# Fitting a minibinder to an Mce-associated membrane protein

A binder at this site must cover a helical surface and the loops beside it, where greasy side chains lie among polar ones. Burying the former is favorable, but stripping water from the latter costs energy unless they find new partners. The target is an Mce-associated membrane protein from Intrasporangiaceae, possibly one domain of it, and the binder has 69 residues.

Target sequence: MVSRYYRDSVQGLYDPAKTNPSFFEASSIGSALVDNVNALNAAKAQKARLTGETKLKSVQHVDTDLAKDLKASPPTVPVVTFLVCYDVTGVNVLDRSGKSIVPTSRKATGLRLLGVVNYEYPSPDGWRVAYVQPKADKC

Starting binder: MEEIKRYIFSGENGLRELEAALNEVIHQALKKGAKFIEAEVLDEEDKQIRIVIFEKKGKITTYIFELKK

Computed backbone of the complex, before any changes:
């Protein structure tokens, strides 16, 4: 799921005008889904598009908690947590004229903690990235 | 036909509670066959707002999640 989430987050912005917000439902839920749609809306507003791919330099398993209690407050949902080193060097942001608008201040790599949840556990098709917490501006 | 539901979160655990509620709302809406239409994030001086919008059988339901800073 981690790889699909990063792929979808870029691919969904290749042609923002044609991307439906529901495109991101296959790999994200919660805050991660909202963040993907917010980025899509920003790309539409700027008439910008992405090219390339985010590269995953490492994906480290941090924790697994399979407790499921959908009646709890807040609900307890199975979660697997990963520490991800990503590299966006190969990702470009183009304006309407095809000119790169990537800021010179953009960090090439970063370290993030991803929470991957499954409301349909133990179904393997139920995993979605629910939250992404920045940890460092470099790996 | 439109409906707005607002949830306000604050304090030490406010972010965790907001994220859990947002996950649950999205999960339940999709499970019940609602179509996810739109989302937005607004970051104001005193609060962060997350919005999700669903449609089902012509009814629009907007969920607003506010986190007081």
């Amino acid at each position: 799921m981690v790889s699909r989430y990063y792929r979808d987050s870029v691919q969904g912005l290749y042609d923002p005008a044609k991307t439906n917000p529901s495109f991101f439902e296959a790999s994200s839920i919660g805050s991660a889904l909202v963040d993907n749609v917010n980025a899509l809306n920003a790309a539409k507003a700027q008439k910008a598009r992405l090219t390339g791919e985010t590269k995953l330099k490492s994906v480290q398993h941090v924790d697994t908690d399979l407790a499921k209690d959908l009646k709890a407050s807040p609900p307890t949902v199975p979660v697997v947590t990963f520490l991800v080193c990503y590299d966006v060097t190969g990702v470009n942001v183009l304006d309407r004229s095809g000119k790169s608008i990537v800021p010179t201040s953009r960090k090439a790599t970063g370290l993030r903690l991803l929470g991957v949840v499954n409301y349909e556990y133990p179904s393997p098709d139920g995993w979605r990235v629910a939250y992404v917490q920045p940890k460092a501006d470099k790996c | 036909m439109e409906e707005i539901k607002r949830y306000i979160f604050s304090g030490e655990n406010g972010l965790r509670e907001l994220e859990a509620a947002l996950n649950e709302v999205i999960h339940q809406a999709l499970k019940k066959g609602a179509k996810f239409i739109e989302a937005e994030v607004l970051d104001e001086e005193d609060k962060q707002i997350r919005i999700v919008i669903f449609e089902k059988k012509g009814k629009i339901t907007t969920y607003i999640f506010e986190l007081k800073k």

All structures and binding changes here come from computer predictions, not laboratory measurements. Each round makes substitutions in the working design, the best binder so far, and is compared with it.

## The helix and the third strand

Q: Round 1 makes H27Y in the binder's helix. What happens?

A: Binding is predicted to improve. Histidine rests against target Y119. Tyrosine keeps that contact and also reaches target E120, touching it and forming a hydrogen bond. The longer reach plausibly helps, although binder N23 loses its hydrogen bond to the backbone of target G30. Y27 is kept.

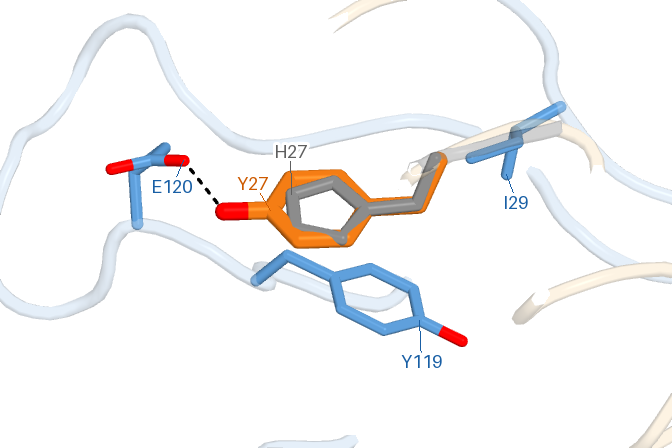
H27Y near target I29, Y119 and E120, with the old side chain gray, the new one orange and target residues blue. The close-ups each come from a single predicted structure, whose polar contacts are dashed; the text follows the consensus of the predictions, so the two can differ.

Q: What does R50N, on the third strand, do in round 2?

A: It is predicted to improve binding and joins the working design. By now arginine only grazes target S31, and asparagine only grazes target V34. Elsewhere, binder N23 regains its hydrogen bond and binder V41 meets target V34. Removing a long, charged side chain may let the surfaces settle together.

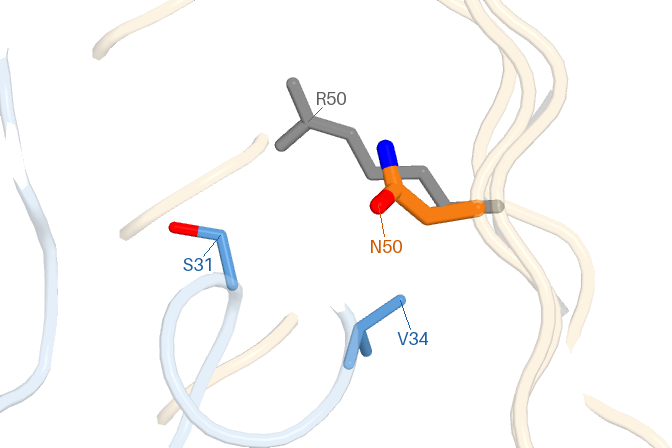
R50N with target S31 and V34.

## The helix face and the second strand

Q: Round 3 exchanges isomers in the helix with L22I. How does it fare?

A: The substitution is predicted to impair binding severely. Leucine lies across target G30, S31 and V34, whereas the isoleucine variant cannot be placed reliably. Isoleucine is just as greasy but branches nearer the backbone, so shape probably matters here. L22 stays.

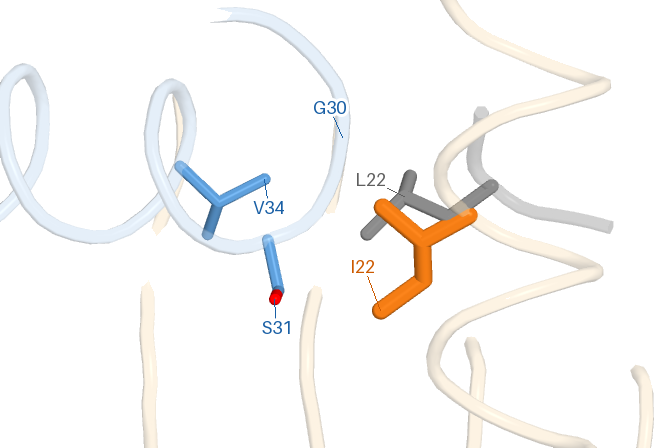
L22I with target G30, S31 and V34.

Q: Round 4 combines N23H+A39I, in the helix and second strand. What is the result?

A: Predicted binding is greatly impaired, and the pair is dropped. Binder N23 hydrogen-bonds to the backbone of target G30 and touches target Y119. Binder A39 fits against target V34 and V37, while its backbone bonds to target N41. Either larger replacement could crowd the interface, but no dependable pose remains to show which.

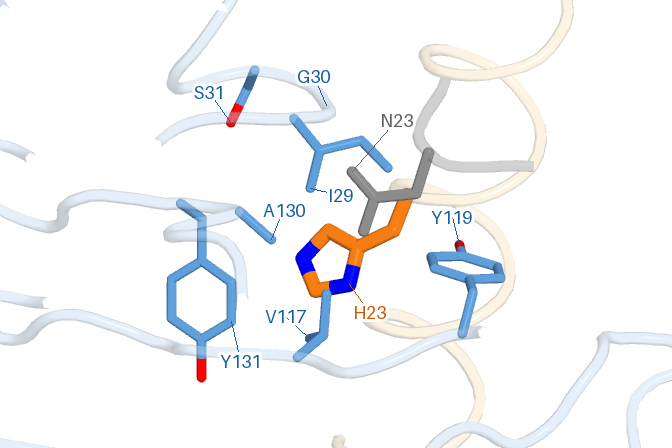
N23H amid target residues including I29, G30, S31 and Y119.

Q: What follows from I26Y+L30R+F36K across the helix and second strand in round 5?

A: The trio is predicted to impair binding heavily and is discarded. Binder I26 covers target I29, G30 and L33, binder L30 leans on target E25, and binder F36 spans target P21, E25, L33 and V37. Adding bulk and charge to this largely nonpolar patch may disrupt it, though the variant's placement is too uncertain to tell.

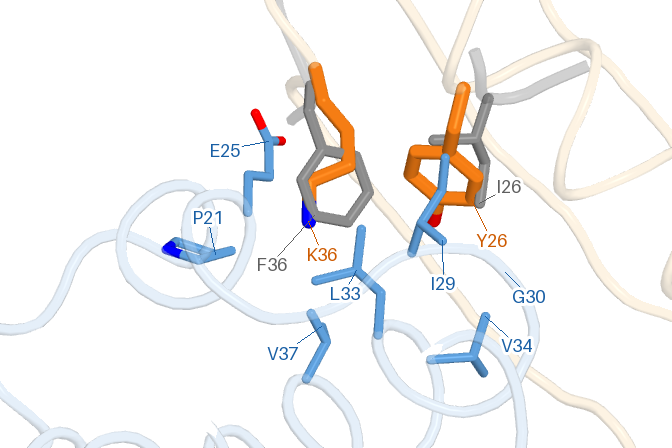
F36K and I26Y with target P21, E25, I29, G30, L33, V34 and V37.

## Polar positions in the helix and sheet

Q: Round 6 replaces three glutamates with E19G+E38R+E40D. How does binding respond?

A: The model predicts a large impairment, so none is kept. Binder E38 hydrogen-bonds to target N41, while binder E19 skims target S31 and Y131 and binder E40 skims target V34 and N38. The variant has no trustworthy arrangement. Arginine may disturb the bond, or glycine may loosen the helix.

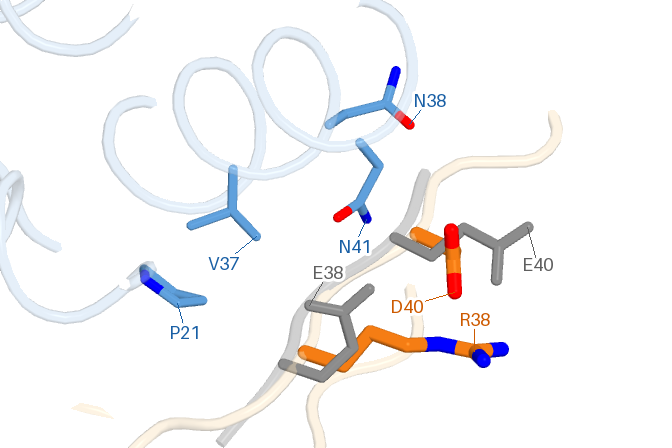
E38R and E40D with target P21, V37, N38 and N41.

Q: Round 7 brings E2K in the first strand and two helix changes, making E2K+N23A+A29S. What is expected?

A: Binding is predicted to improve greatly, and all three are carried forward. Binder positions 2 and 29 have no persistent target contact before or after. A23 gives up asparagine's hydrogen bond, keeps target Y119 and adds target I29. Binder E19 gains a hydrogen bond to target S31, while binder V41 leaves target V34. Alanine favors helices and may allow a closer fit, but its contribution is not isolated.

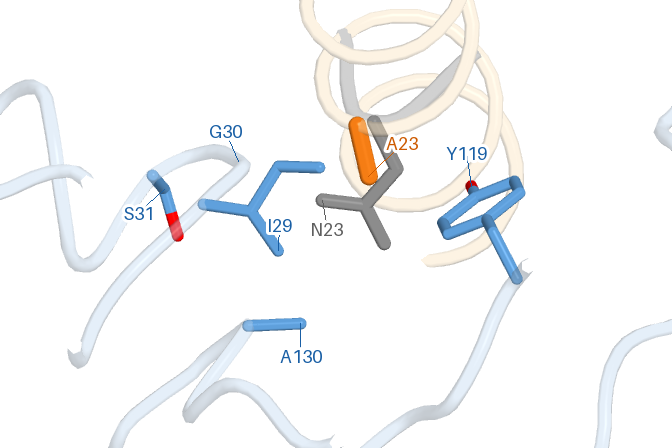
N23A with target I29, G30, S31, Y119 and A130.

## The helix between the target's helix and loops

Q: What does removing a hydroxyl with Y27F do in round 8?

A: Predicted binding is essentially unchanged, so Y27 stays. Phenylalanine loses the hydrogen bond to target E120 but still touches both it and target Y119, and binder E24 adds side contact with that tyrosine. The six-membered ring therefore seems to matter more than the hydroxyl.

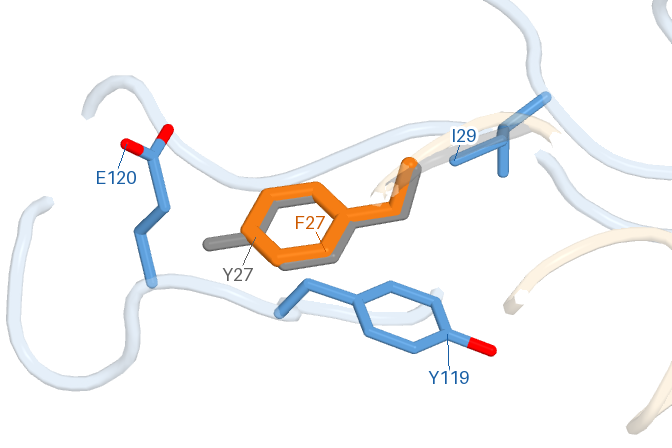
Y27F with target I29, Y119 and E120.

Q: Round 9 tries L22N+A23N+E40F, in the helix and second strand. What comes of it?

A: A steep impairment of binding is predicted, and the working design stands. Binder L22 sits on target G30, S31 and V34, binder A23 meets target I29 and Y119, and binder E40 is peripheral. No convincing complex emerges. Earlier working designs accommodated N23, so losing leucine is a stronger suspect, although E40F may contribute.

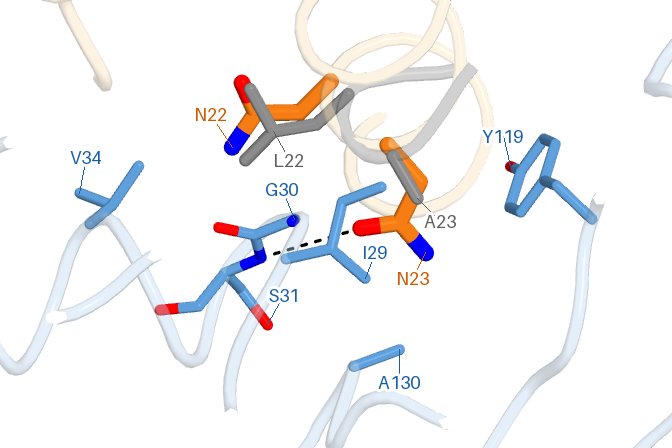
A23N and L22N with target I29, G30, S31, V34, Y119 and A130.

Q: How does E24R+I26N+I37S, again in the helix and second strand, fare in round 10?

A: It is predicted to impair binding sharply and is set aside. Binder E24 touches target P75 and bonds through its backbone to target Y119, while binder I37 only brushes target P21. Putting a polar amide in place of binder I26, against target I29 and L33, could be costly. With the pose unresolved, that remains an inference.

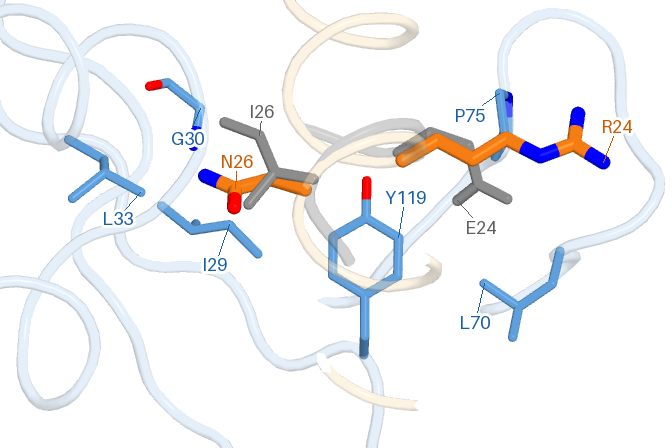
I26N and E24R with target I29, G30, L33, L70, P75 and Y119.

Q: Round 11 changes two helix positions and a strand position with E19R+A20L+E40D. What is the effect?

A: Predicted binding holds about level, and the working design is retained. Binder residue 19 stays against target Y131 but trades its hydrogen bond to target S31 for one to target Q133. L20 touches target P74 as alanine does, and D40 remains marginal. These positions appear accommodating, which makes E40D a less likely cause of round 6's result.

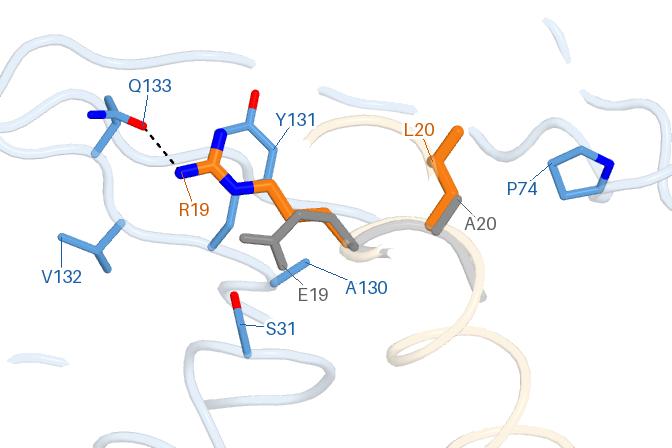
E19R and A20L with target S31, P74, A130, Y131, V132 and Q133.

Q: What happens to binding with the adjacent helix substitutions L22N+A23M in round 12?

A: It is predicted to be strongly impaired, so neither is adopted. The model cannot settle on a complex. Asparagine removes the greasy surface facing target G30, S31 and V34, and methionine may overfill alanine's space by target I29 and Y119. Their effects cannot be separated.

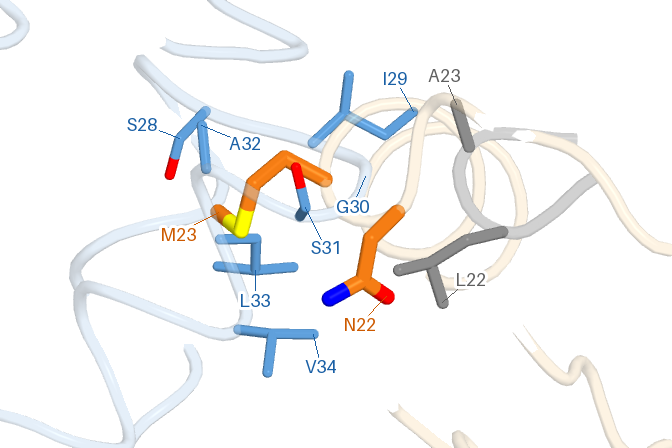
A23M and L22N, laid onto the earlier design's pose, with target residues S28 through V34.

## The flanks of the interface and the sheet

Q: Round 13 spreads E24D+F36H+N50L over the helix and two strands. What is predicted?

A: Binding is predicted to be much impaired, and the set is dropped. D24 preserves glutamate's contacts with target P75 and Y119, and L50 sits more firmly against target S31 and V34. H36 keeps target L33 and V37 but loses target P21 and E25. Its more polar ring may suit this patch poorly, although the contacts do not establish the cause.

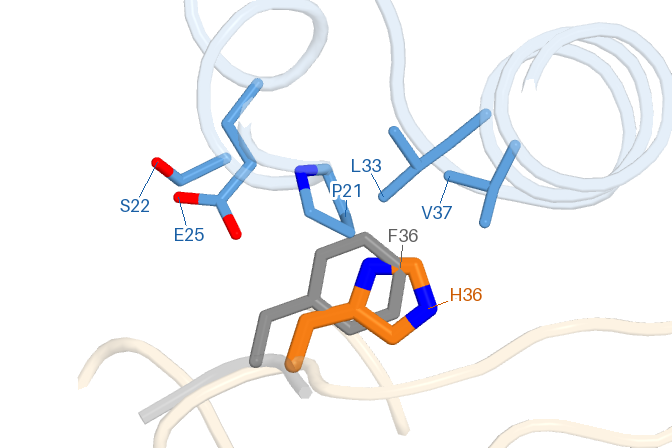
F36H with target P21, S22, E25, L33 and V37.

Q: Round 14 revisits two of those positions with E24F+F36L. How does this pair do?

A: It is predicted to improve binding and enters the working design. F24 lies against target L70, P75 and Y119 and preserves the backbone hydrogen bond. L36 holds target P21 and L33 but releases target E25 and V37. Binder V41 regains target V34, while binder A23 loses target I29. A ring plausibly suits the nonpolar loop surface better than a carboxylate, but neither substitution is tested alone.

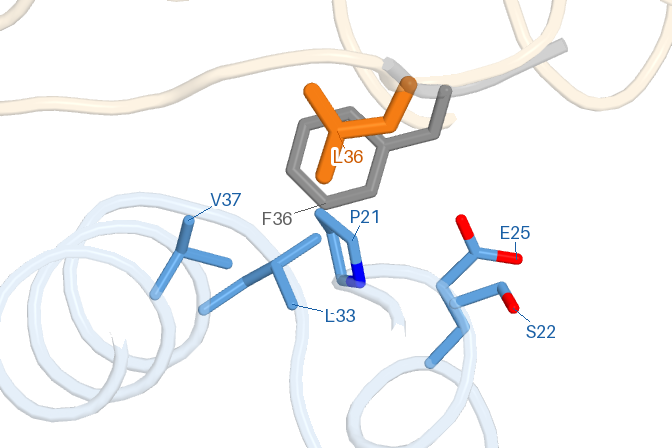
F36L with target P21, S22, E25, L33 and V37.

Q: What do L22S+N50I, in the helix and third strand, bring in round 15?

A: They are predicted to impair binding substantially and are not kept. Serine holds none of leucine's contacts with target G30, S31 and V34, and binder I26 slips off target L33. I50 does rest on target V34, apparently without compensating. This fits the idea that binder position 22 needs leucine's size and shape.

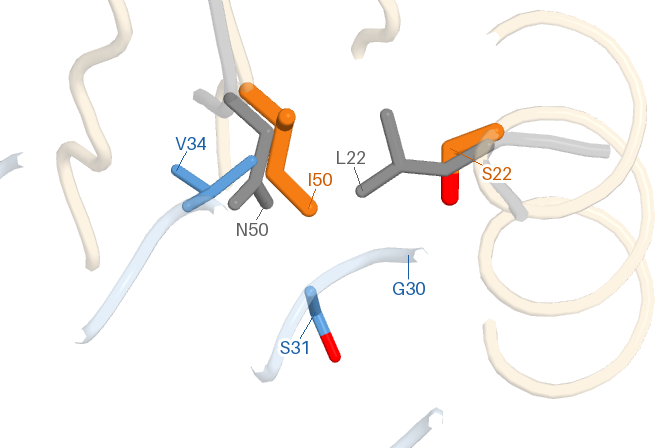
L22S and N50I with target G30, S31 and V34.

Q: Round 16 makes I51M on the third strand. What is the outcome?

A: Predicted binding hardly moves, so I51 remains. Both side chains only skirt target V34, and binder V41 loses its contact there. Position 51 seems too peripheral for this exchange to matter.

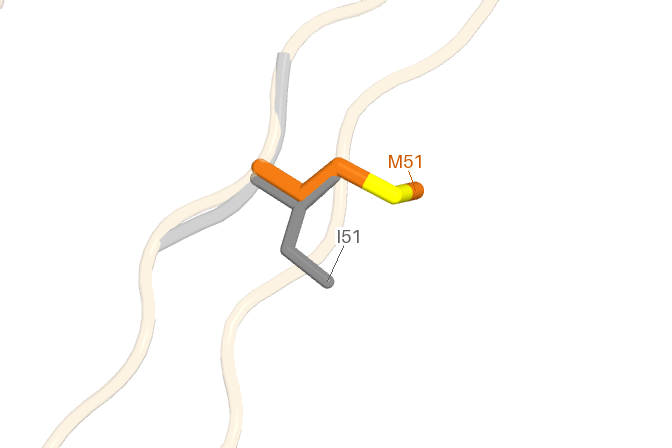
Close-up of I51M, with no target residue near enough to be drawn.

## What this target asks of a binder

The best design is the one from round 14, carrying E2K+N23A+E24F+H27Y+A29S+F36L+R50N. It is predicted to bind far better than the start, with a confidently modelled interface.

Final binder: MKEIKRYIFSGENGLRELEAALAFVIYQSLKKGAKLIEAEVLDEEDKQINIVIFEKKGKITTYIFELKK

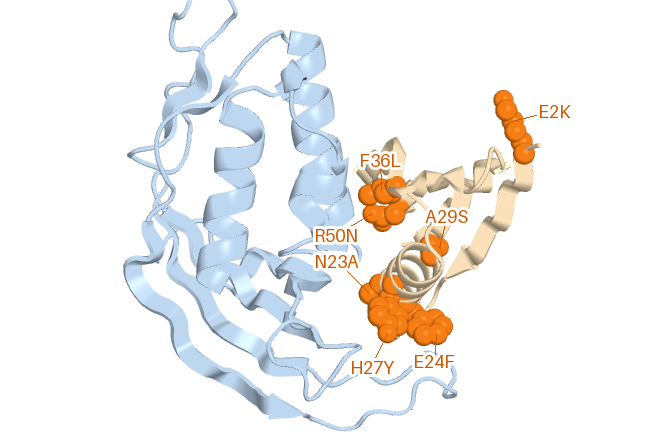
The whole final complex, with the target pale blue, the binder pale orange and side chains that differ from the start as orange spheres.

The predictions favor a nonpolar helix face on the binder: leucine at 22 over target G30, S31 and V34, a small alanine at 23, and isoleucine at 26 against target I29 and L33. Toward the loops, they favor phenylalanine at 24 beside target L70, P75 and Y119, and tyrosine or phenylalanine at 27 against target Y119 and E120.

On the binder's sheet, the favored arrangement has leucine or phenylalanine at 36, A39 and V41 against the target helix, hydrogen bonds from E38 and the A39 backbone to target N41, and asparagine at 50. Binder positions 19, 20, 40 and 51 allow some variation.

The clearest thing to avoid is replacing binder L22, where even isoleucine is predicted to impair binding. Bulk at 23 or 39 and polar groups at 26 or 36 also look unfavorable, though that evidence comes only from combined substitutions.